# Holding a Mixed Surface: Lessons from an Antibody and a Ferredoxin-Domain Protein

How does an antibody hold a surface where acids, bases and oily side chains sit almost shoulder to shoulder? That is the problem posed by our target, a (2Fe-2S) ferredoxin domain-containing protein. Every structure and every outcome here is a computed prediction; nothing was measured in an assay.

Target sequence: MATWDLRDTEHHLLICNGGSCMKAGAEELVQAVRNEIGKMDVHKRVHTSRTLCNGRCHDKCVLISYPDGYWYKGMTSADASNLIESLLTGKVMTEKLSLLYSDNGFQPTTGTIIGIEKQKGTVEKVSKTDFKG

Starting antibody, heavy and light variable domains: VH: DVQLQESGPSLVKPSQTLSLTCSVTGDTIKILAWSWIRKFPGNRLEYMGYVMYKGRAYYNPSLKSRISITRDTSKNQYYLDLNSVTTEDTATYYCANVPPIYWGQGTLVTVSA VL: DIVLTQSPATLSVTPGNSVSLSCRASQSILNFIHWYQQKSHESPRLLIKYADKLASGIPSRFRGRGRGTRFRLSINSVETEDFGMYFCQQNLSDVPTFGGGTKLEIK

The two are predicted to dock like this:
């Protein structure tokens, strides 16, 4: 456990490690992304975290780039190099982008599964962890 | 605090190769991709292409058959080679990082017989 | 092949007045557009990134907005130092492209 200094961080990657994403190879994705950060010597510019489920399981594996506002779908370890390259050049992997957050809020890309409309009371019931720590 | 500076000939004859060098000084560890961009008479800008730290280059399709962008990371230098130039290649040539934030001062290259 | 069309080609303004410059893309570029200023005898300078984010050191009288295919750069209360060329640039393609530019000149 560490408290890292993030003042030089330009991109924060949130890598979904929820159940569906883990079954789809999220651990390999995390390791590939971190290895690429090391190869490029950009550990001060790019920060990574693992998350639990992000509620977009159809899009597995999910990766979010903050503060850029990119939600990526179908991420695999093979995408790690292109992902890091895109961050360092101000680009986006358009074919992997599911949602873009901007002044107009969340905007799905063409072909992105919109998902189920949330109903009253749903938020209180979703995704509970069985934490025994 | 990164400085980029273009160097090379100011006059090139038609059909020859235009070769330019971009020298980078300062905190170079932050620059992992390098561009060449040119400004024509009449104030039109053209993004010519760029090269990544790992050596992969991306070229403007209009130039793809005659452009080469390379780098020598040990010297912090990046190179433009533009083959078979014509008078239409007369322009001020800039190097810059990607995305372009740090720019060289530009070098005017005239293509004339 | 993404074409950016800037209008007007020339815009004359009296210092103190406000202006708005247009950039239209031939297809959606989401918010992947940057704005550059170039004054005479200077290198281009980044003003706005990703449609609406001010670049470091840029005065707040500059404002970008838009999404998809239509974008604008506004300058509130133009100062004499603002005259020069303004370019939009899309950054969605492998190799970015620039618009044709708008010349901002004193009226």
């Amino acid at each position: 456990m560490a408290t890292w200094d993030l003042r030089d961080t330009e991109h924060h990657l949130l890598i979904c490690n929820g159940g569906s994403c883990m079954k789809a190879g999220a651990e390999e994705l995390v390791q590939a992304v971190r290895n690429e950060i090391g190869k490029m010597d950009v550990h001060k510019r790019v920060h990574t975290s693992r998350t639990l489920c992000n509620g977009r399981c159809h899009d597995k594996c999910v990766l979010i780039s903050y503060p850029d506002g990119y939600w990526y779908k179908g991420m695999t370890s093979a995408d790690a190099s292109n992902l890091i390259e895109s961050l360092l050049t101000g680009k986006v992997m358009t074919e992997k982008l599911s949602l873009l957050y901007s002044d107009n809020g969340f905007q799905p890309t063409t072909g992105t599964i919109i998902g189920i409309e949330k109903q009253k009371g749903t938020v209180e019931k979703v995704s509970k962890t069985d934490f025994k720590g | 605090d990164v400085q980029l500076q273009e160097s090379g000939p100011s006059l090139v004859k038609p059909s020859q190769t235009l070769s330019l060098t971009c020298s980078v000084t300062g905190d170079t560890i932050k620059i992992l991709a390098w561009s060449w961009i040119r400004k024509f008479p009449g104030n039109r800008l053209e993004y010519m292409g760029y090269v990544m730290y790992k050596g992969r280059a991306y070229y403007n399709p209009s130039l793809k058959s005659r452009i080469s962008i390379t780098r020598d990371t040990s010297k912090n230098q990046y190179y433009l080679d533009l083959n078979s130039v014509t008078t239409e290649d007369t322009a001020t040539y800039y190097c810059a990082n990607v995305p372009p934030i740090y720019w060289g001062q530009g070098t005017l290259v005239t293509v004339s017989a | 092949d993404i074409v950016l069309t800037q209008s007007p080609a020339t815009l004359s303004v009296t210092p103190g007045n406000s202006v708005s410059l247009s950039c239209r893309a031939s297809q959606s570029i989401l918010n992947f557009i940057h704005w550059y200023q170039q004054k005479s005898h200077e290198s281009p300078r980044l003003l706005i990134k990703y449609a609406d984010k001010l670049a470091s050191g840029i005065p707040s009288r500059f404002r970008g907005r838009g999404r998809g295919t239509r974008f604008r750069l506004s300058i509130n209360s133009v100062e004499t130092e603002d005259f020069g060329m303004y370019f939009c640039q899309q950054n969605l393609s492998d190799v970015p492209t620039f618009g044709g530019g708008t010349k901002l000149e004193i009226k």

Residues are numbered sequentially along each chain. On the target, a helix offers acidic E85, oily L88 and polar T89. It runs into a loop with G90, whose backbone is open to hydrogen bonding, then basic K91 and oily V92. To one side lie M40, D41 and R45; to the other, Y70, L100 and acidic D103. A binder must match each patch without upsetting its neighbor. Each trial below is compared with the incumbent, the best design so far.

## The heavy chain over T89 and R45

Q: Trial 1 makes one replacement, heavy-chain V98T. In the starting design, V98 in the third heavy-chain loop packs against target T89. Compare the variant with the incumbent: which is predicted to bind the target more tightly?

A: The incumbent, by a wide margin in the prediction, so it stays. The variant's model is too uncertain for its contacts to be read. Threonine is close to valine in size but more polar, so the loss probably reflects a need for an oily side chain here.

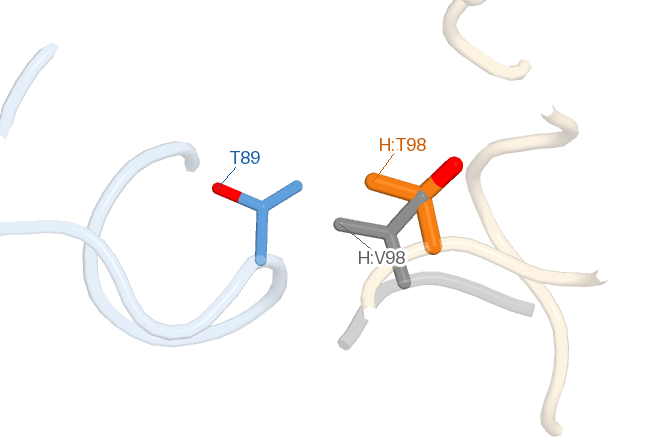
Heavy-chain V98T beside target T89, with the old side chain in gray, the new one in orange and the target in blue. In every panel, a dashed line is a polar contact in that particular model; the text counts only contacts that most of the models share.

Q: Trial 2 combines heavy-chain K30R + heavy-chain V98A. K30, in the first loop, makes a hydrogen bond from its backbone to target R45; V98 packs on T89. Is the pair predicted to weaken or strengthen the association with the target?

A: It weakens it, and the predicted drop is large. The incumbent remains. Again no trustworthy pose emerges, so the new contacts are unknown. Alanine is oily but smaller than valine, and lost bulk against T89 may be part of the cost, though the pair does not isolate it.

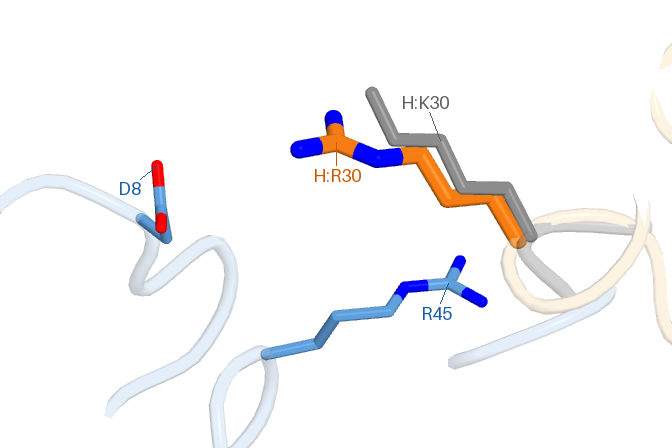
Heavy-chain K30R, drawn with target D8 and R45.

## The light chain around D103, G90 and K91

Q: Trial 3 is a single replacement, light-chain D52T. D52, in the second light-chain loop, sits near target D103, acid facing acid. Choose one label for the predicted effect: beneficial, detrimental or neutral.

A: Beneficial, by a plain margin in the prediction, and the variant becomes the incumbent. T52 now hydrogen-bonds to D103. Because the replacement stands alone, the gain is its own, and the likely reason is that a repulsion between like charges gives way to a polar contact.

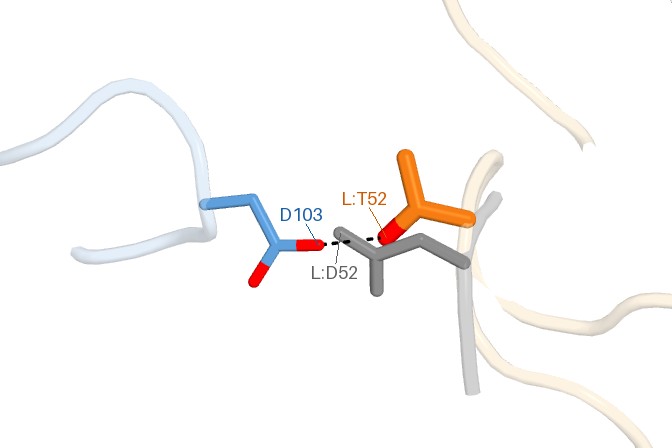
Light-chain D52T beside target D103.

Q: Trial 4 joins light-chain Y50R + light-chain D94F. The side chain of Y50 hydrogen-bonds to the backbone of target G90, while D94, in the third loop, uses its own backbone to hydrogen-bond to target K91. Statement: this pair would impair recognition of the target. True?

A: True; recognition is predicted to be badly impaired, and the incumbent holds its place. The model gives no reliable view of either new side chain. One plausible cost is the acid at 94, whose negative charge suits the neighborhood of K91, but Y50R may be just as responsible.

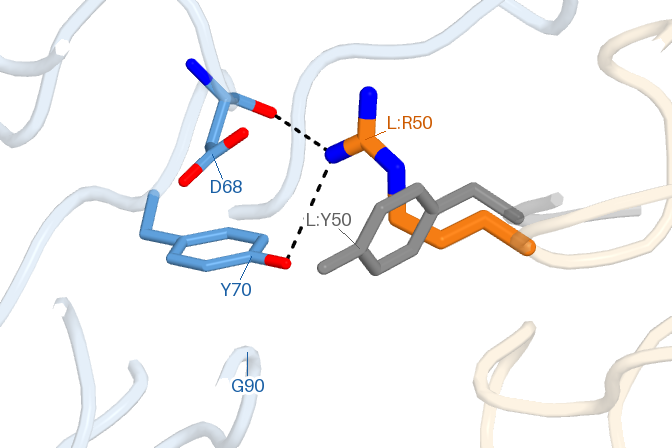
Light-chain Y50R, drawn with target D68, Y70 and G90.

Q: Trial 5 joins light-chain F32Y + light-chain D94P. F32, in the first loop, packs against target Y70 and V92; D94 keeps its backbone hydrogen bond to K91. If this variant were made, would it be expected to lose grip on the target?

A: Yes, its predicted grip loosens severely, and the incumbent carries on. The new arrangement cannot be read with confidence. Tyrosine adds a polar hydroxyl where phenylalanine meets oily V92, which may hurt, but D94P changes at the same time and the blame cannot be divided.

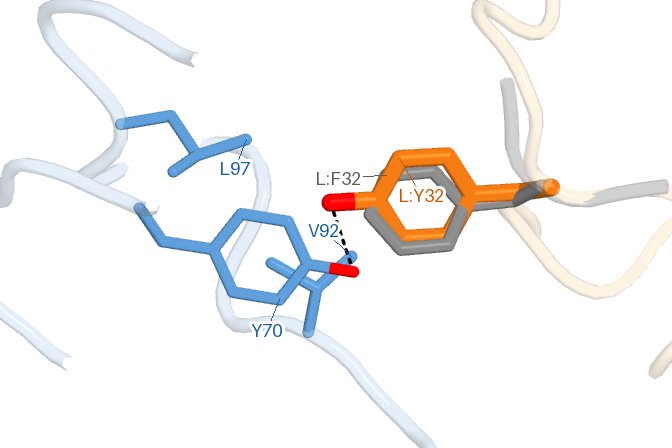
Light-chain F32Y, drawn with target Y70, V92 and L97.

## Both chains, from E85 and L88 to K91

Q: Trial 6 pairs heavy-chain Y58F + light-chain F32Y. Y58, in the second heavy-chain loop, hydrogen-bonds to target E85; F32 packs on Y70 and V92. Which is predicted to bind more tightly, this variant or the incumbent?

A: The incumbent does, and the predicted gap is wide. No dependable pose is available for the variant. Phenylalanine lacks tyrosine's hydroxyl, so it cannot keep the side-chain hydrogen bond to E85. That is a likely contributor, but F32Y shares the trial.

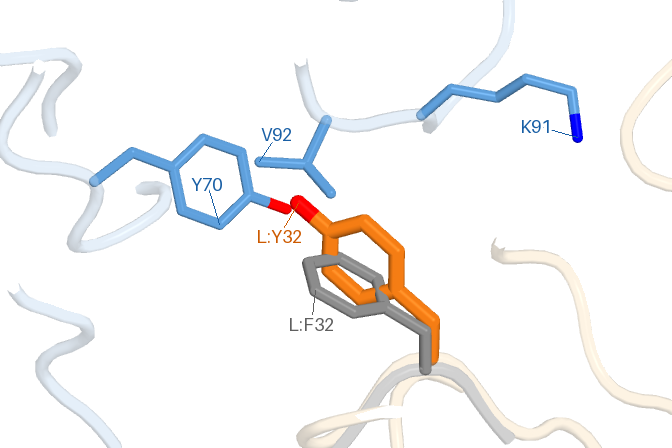
Light-chain F32Y laid onto the earlier design's pose, near target Y70, K91 and V92.

Q: Trial 7 pairs heavy-chain L32Y + light-chain D94L. L32, in the first heavy-chain loop, packs on target L88, oily against oily; D94 makes its backbone hydrogen bond to K91. Does the pair weaken or strengthen the predicted association?

A: It weakens it greatly, according to the prediction, and the incumbent is unchanged. Where the new side chains settle is unclear. Leucine at 94 removes a negative charge near K91, a reasonable suspect, yet the bulkier, more polar tyrosine beside L88 could equally be at fault.

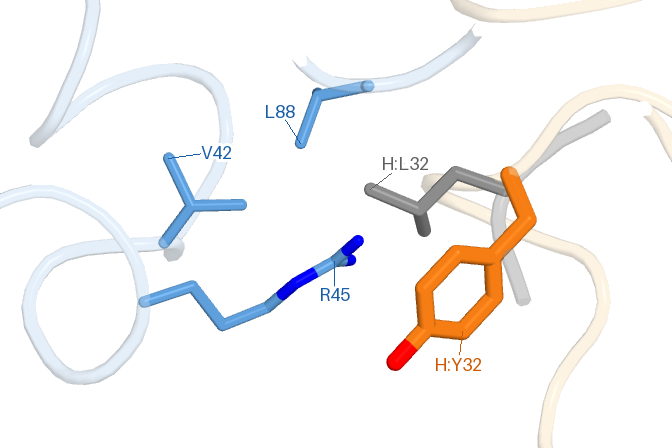
Heavy-chain L32Y laid onto the earlier design's pose, near target V42, R45 and L88.

Q: Trial 8 pairs heavy-chain Y58D + light-chain S93G. Y58 hydrogen-bonds to E85, and S93 offers K91 a hydrogen bond from its backbone. Beneficial, detrimental or neutral?

A: Detrimental, plainly so in the prediction; the incumbent stays. D58 finds no lasting partner on the target, while G93 keeps the backbone hydrogen bond to K91. Elsewhere, heavy-chain Y50 gains a hydrogen bond to E85 and heavy-chain Y53 packs on M40, but light-chain D94 loses its bond to K91. An acid at 58 probably suits acidic E85 poorly.

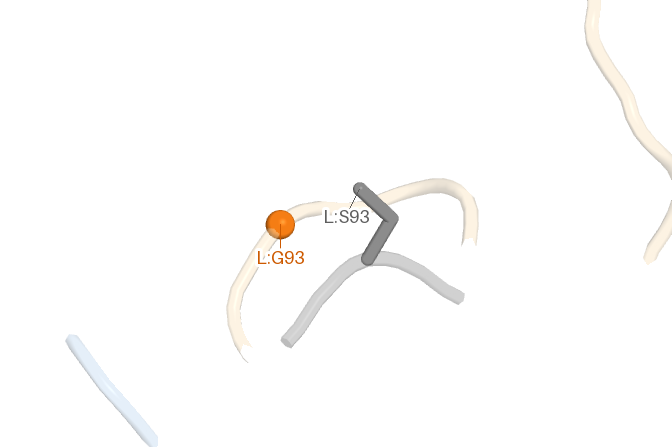
Light-chain S93G, with no target residue close enough to be drawn.

## The K91 corner and the outer loops

Q: Trial 9 pairs heavy-chain I31S + light-chain P96D. I31 has no steady contact with the target, and P96 only grazes K91. Statement: the pair would impair recognition. True?

A: Not true; recognition is predicted to improve by a plain margin, and this variant becomes the incumbent. D96 forms a salt bridge with K91, while S31 makes only slight contact with R45. Light-chain N91 and D94 both give up their hydrogen bonds to K91. The new pairing of opposite charges probably outweighs those losses, although I31S is not tested separately.

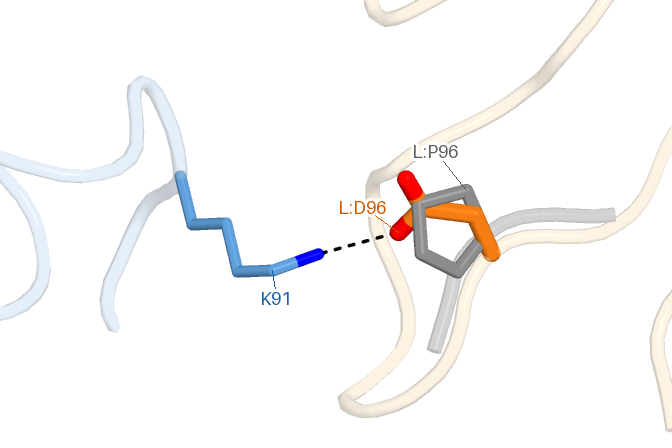
Light-chain P96D beside target K91.

Q: Trial 10 pairs heavy-chain Y58W + light-chain T52I. Y58 still hydrogen-bonds to E85; T52 now touches D103 only lightly. Would this variant be expected to lose its grip?

A: Yes, the predicted grip loosens, clearly though not drastically, and the incumbent stands. W58 has no steady contact, I52 packs on D103, and heavy-chain Y50 stops packing on K91. The missing hydrogen bond to E85 is a likely cost, but the oily isoleucine beside an acid may add to it.

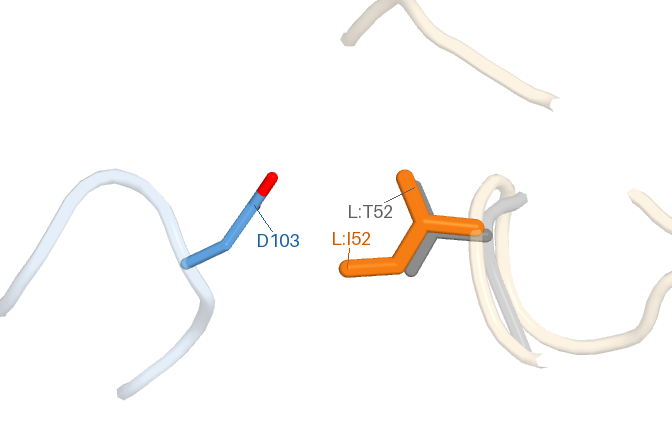
Light-chain T52I beside target D103.

Q: Trial 11 pairs heavy-chain K30R + light-chain N31I. In the incumbent K30 has no steady contact, and N31, in the first light-chain loop, lightly touches target L100 and S102. Which is predicted to bind more tightly, variant or incumbent?

A: The variant, by a plain margin in the prediction, and it takes over as the incumbent. I31 packs on L100, while R30 merely brushes D41. An oily side chain against oily L100 is the likelier source of the gain, but the two replacements arrive together.

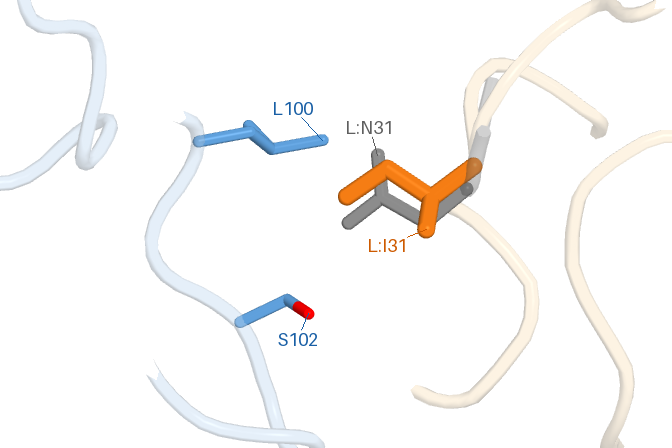
Light-chain N31I, drawn with target L100 and S102.

## The heavy-chain center, with its light-chain neighbors

Q: Trial 12 pairs heavy-chain P99K + light-chain N91S. P99 lightly touches T89 and G90; N91 lightly touches T89, G90 and K91. Does the pair weaken or strengthen the predicted association?

A: It weakens it, by a large predicted margin, and the incumbent remains. Yet K99 packs on T89, and S91 makes a backbone hydrogen bond to K91. These contacts look no poorer than the old ones, so they do not explain the result.

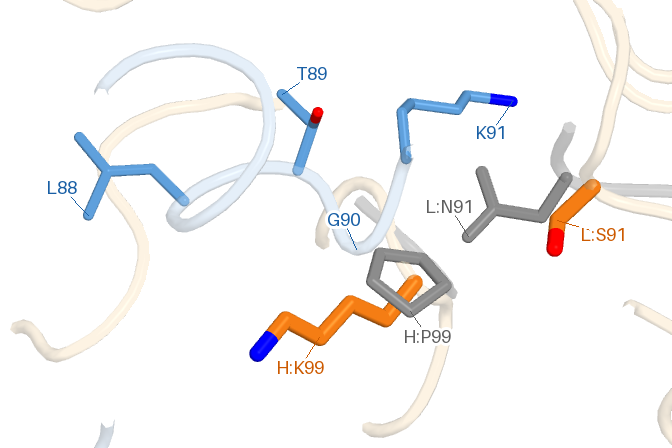
Light-chain N91S and heavy-chain P99K, drawn with target L88, T89, G90 and K91.

Q: Trial 13 pairs heavy-chain P99K + heavy-chain P100L. P99 has its light touch on T89 and G90; the binder's P100 has no steady contact. Beneficial, detrimental or neutral?

A: Neutral; the two designs are predicted to bind about equally, and the incumbent is kept. K99 packs on T89, and the binder's L100 still reaches nothing. Heavy-chain R56 now packs on E85 and light-chain N91 gains a backbone hydrogen bond to K91, while heavy-chain Y50 leaves K91 and M52 leaves T89. Gains and losses may simply offset each other.

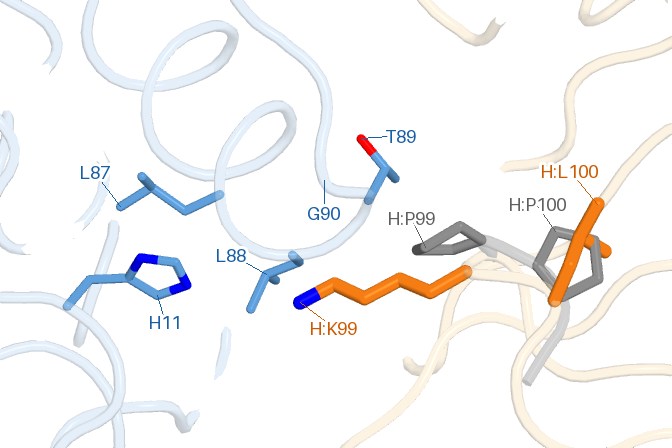
Heavy-chain P99K and P100L, drawn with target H11, L87, L88, T89 and G90.

Q: Trial 14 pairs heavy-chain M52L + heavy-chain P99K. M52, in the second loop, packs across E85, L88 and T89; P99 lightly touches T89 and G90. Statement: this pair would impair recognition. True?

A: True, recognition is predicted to be impaired, by a plain margin, and the incumbent stays. L52 packs on E85 alone, and K99 only skims L88, T89 and G90. Light-chain R67 gains a hydrogen bond to Q107. Leucine's shorter side chain probably covers less of the helix than methionine's, though P99K may contribute.

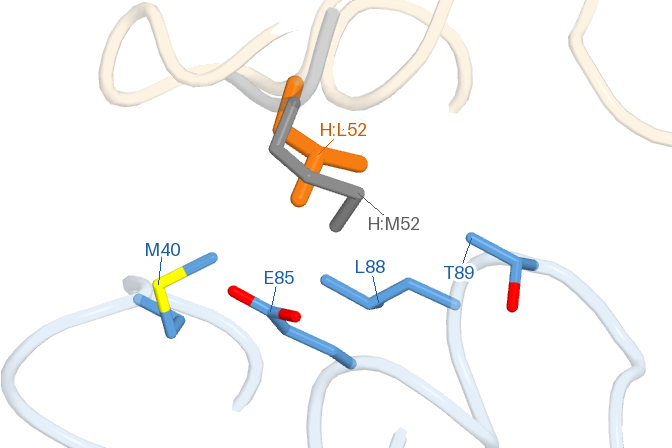
Heavy-chain M52L, drawn with target M40, E85, L88 and T89.

Q: Trial 15 pairs heavy-chain M52L + heavy-chain V98A. M52 spans E85, L88 and T89, and V98 packs on T89. Would this variant be expected to lose its grip?

A: Yes, its predicted grip loosens, again plainly, and the incumbent is retained. L52 packs only on E85, and A98 makes just faint contact with L88 and T89. Both replacements shorten an oily side chain, so reduced packing is the likely reason.

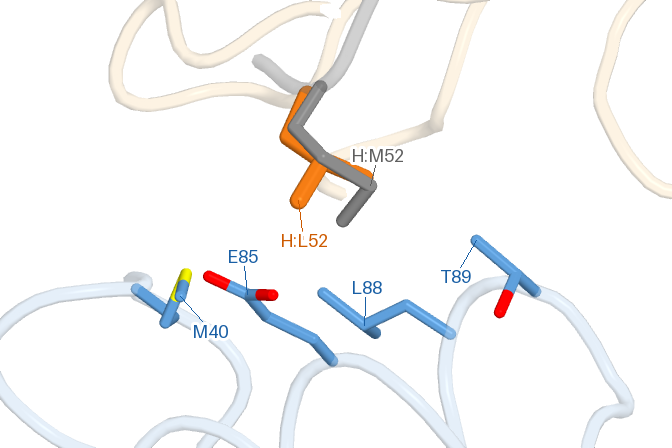
Heavy-chain M52L in the second trial to carry it, drawn with target M40, E85, L88 and T89.

Q: Trial 16 pairs heavy-chain V98A + light-chain L30V. V98 packs on T89; L30 lightly touches target L97 and L100. Which is predicted to bind more tightly?

A: The incumbent, by a wide predicted margin, so it stays. A98 has only a weak touch on L88 and T89, whereas V30 packs on L100. The thinner packing at 98 may account for some of the loss, but the contacts do not show why it is so large.

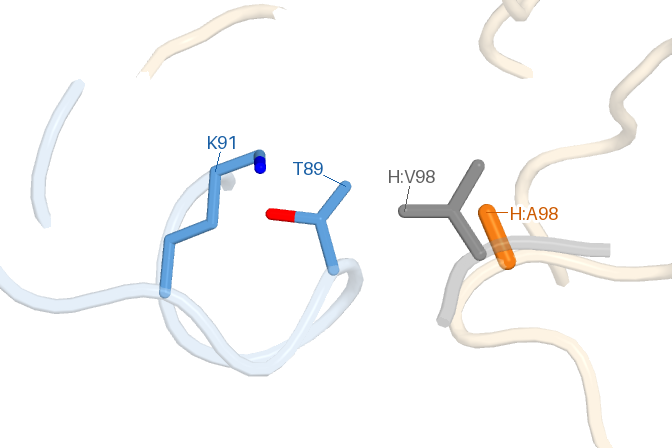
Heavy-chain V98A, drawn with target T89 and K91.

Q: Trial 17 pairs heavy-chain V98A + light-chain I33L. V98 packs on T89, and I33 has no steady contact with the target. Does the pair weaken or strengthen the predicted association?

A: It weakens it, by a plain margin in the prediction, and the incumbent stays. A98 makes slight contact with L88 and T89; L33, like I33, reaches nothing steady. Heavy-chain Y50 moves its packing from K91 to E85 and hydrogen-bonds there, while M52 leaves T89 and Y58 loses its bond to E85. Alanine's small size is the likely root, though I33L is not ruled out.

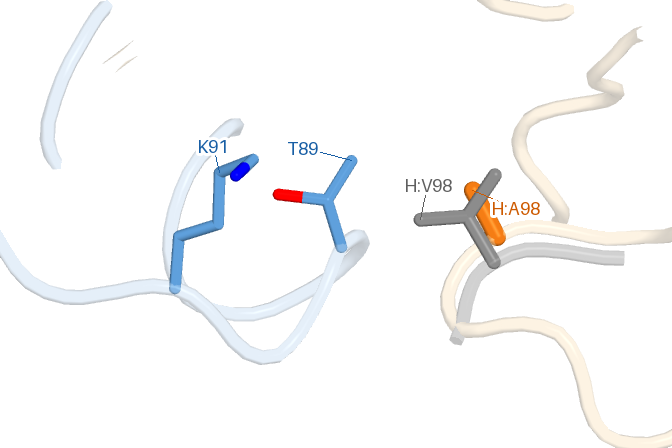
Heavy-chain V98A paired with light-chain I33L, drawn with target T89 and K91.

## What this target wants from a binder

The best design overall is the one from trial 11. It carries heavy-chain K30R and I31S with light-chain N31I, D52T and P96D, and is predicted to bind far better than the start, through an interface modelled with moderate confidence.

Final design: VH: DVQLQESGPSLVKPSQTLSLTCSVTGDTIRSLAWSWIRKFPGNRLEYMGYVMYKGRAYYNPSLKSRISITRDTSKNQYYLDLNSVTTEDTATYYCANVPPIYWGQGTLVTVSA VL: DIVLTQSPATLSVTPGNSVSLSCRASQSILIFIHWYQQKSHESPRLLIKYATKLASGIPSRFRGRGRGTRFRLSINSVETEDFGMYFCQQNLSDVDTFGGGTKLEIK

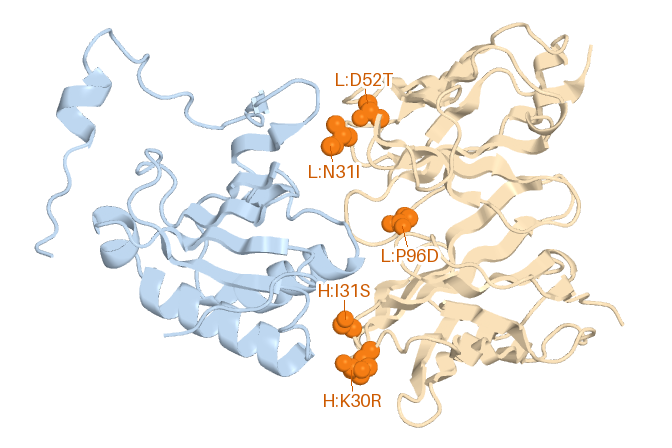
The whole final complex, with the target in pale blue, the binder in pale orange and the side chains that differ from the start as orange spheres.

Over the helix, the predictions favor oily side chains of sufficient size. Heavy-chain 98 is best left as valine: threonine fails alone, and alanine appears only in losing pairs. Heavy-chain M52 spans E85, L88 and T89, and both pairs with leucine there lose. Heavy-chain Y58 supplies a hydrogen bond to E85; phenylalanine, aspartate and tryptophan all sit in losing pairs, and an acid facing E85 looks especially unwise.

Around K91, negative charge appears welcome. Light-chain D96 arrives in a winning pair with a salt bridge, and replacing D94 with phenylalanine, proline or leucine features only in large predicted losses, always alongside another change. Light-chain Y50, which bonds to the backbone of G90, is also best kept, on the evidence of one losing pair.

Near D103 the lesson is cleanest: avoid an acid at light-chain 52 and prefer a small polar residue such as threonine. Isoleucine there belongs to a losing pair. Oily contacts suit the neighboring patches, with light-chain F32 against Y70 and V92, and I31 against target L100.

Some positions stay open. Heavy-chain K30R appears in one losing pair and one winning pair, and P99K ranges from neutral to strongly unfavorable depending on its partner. For these, the predictions favor testing each replacement alone before drawing a rule.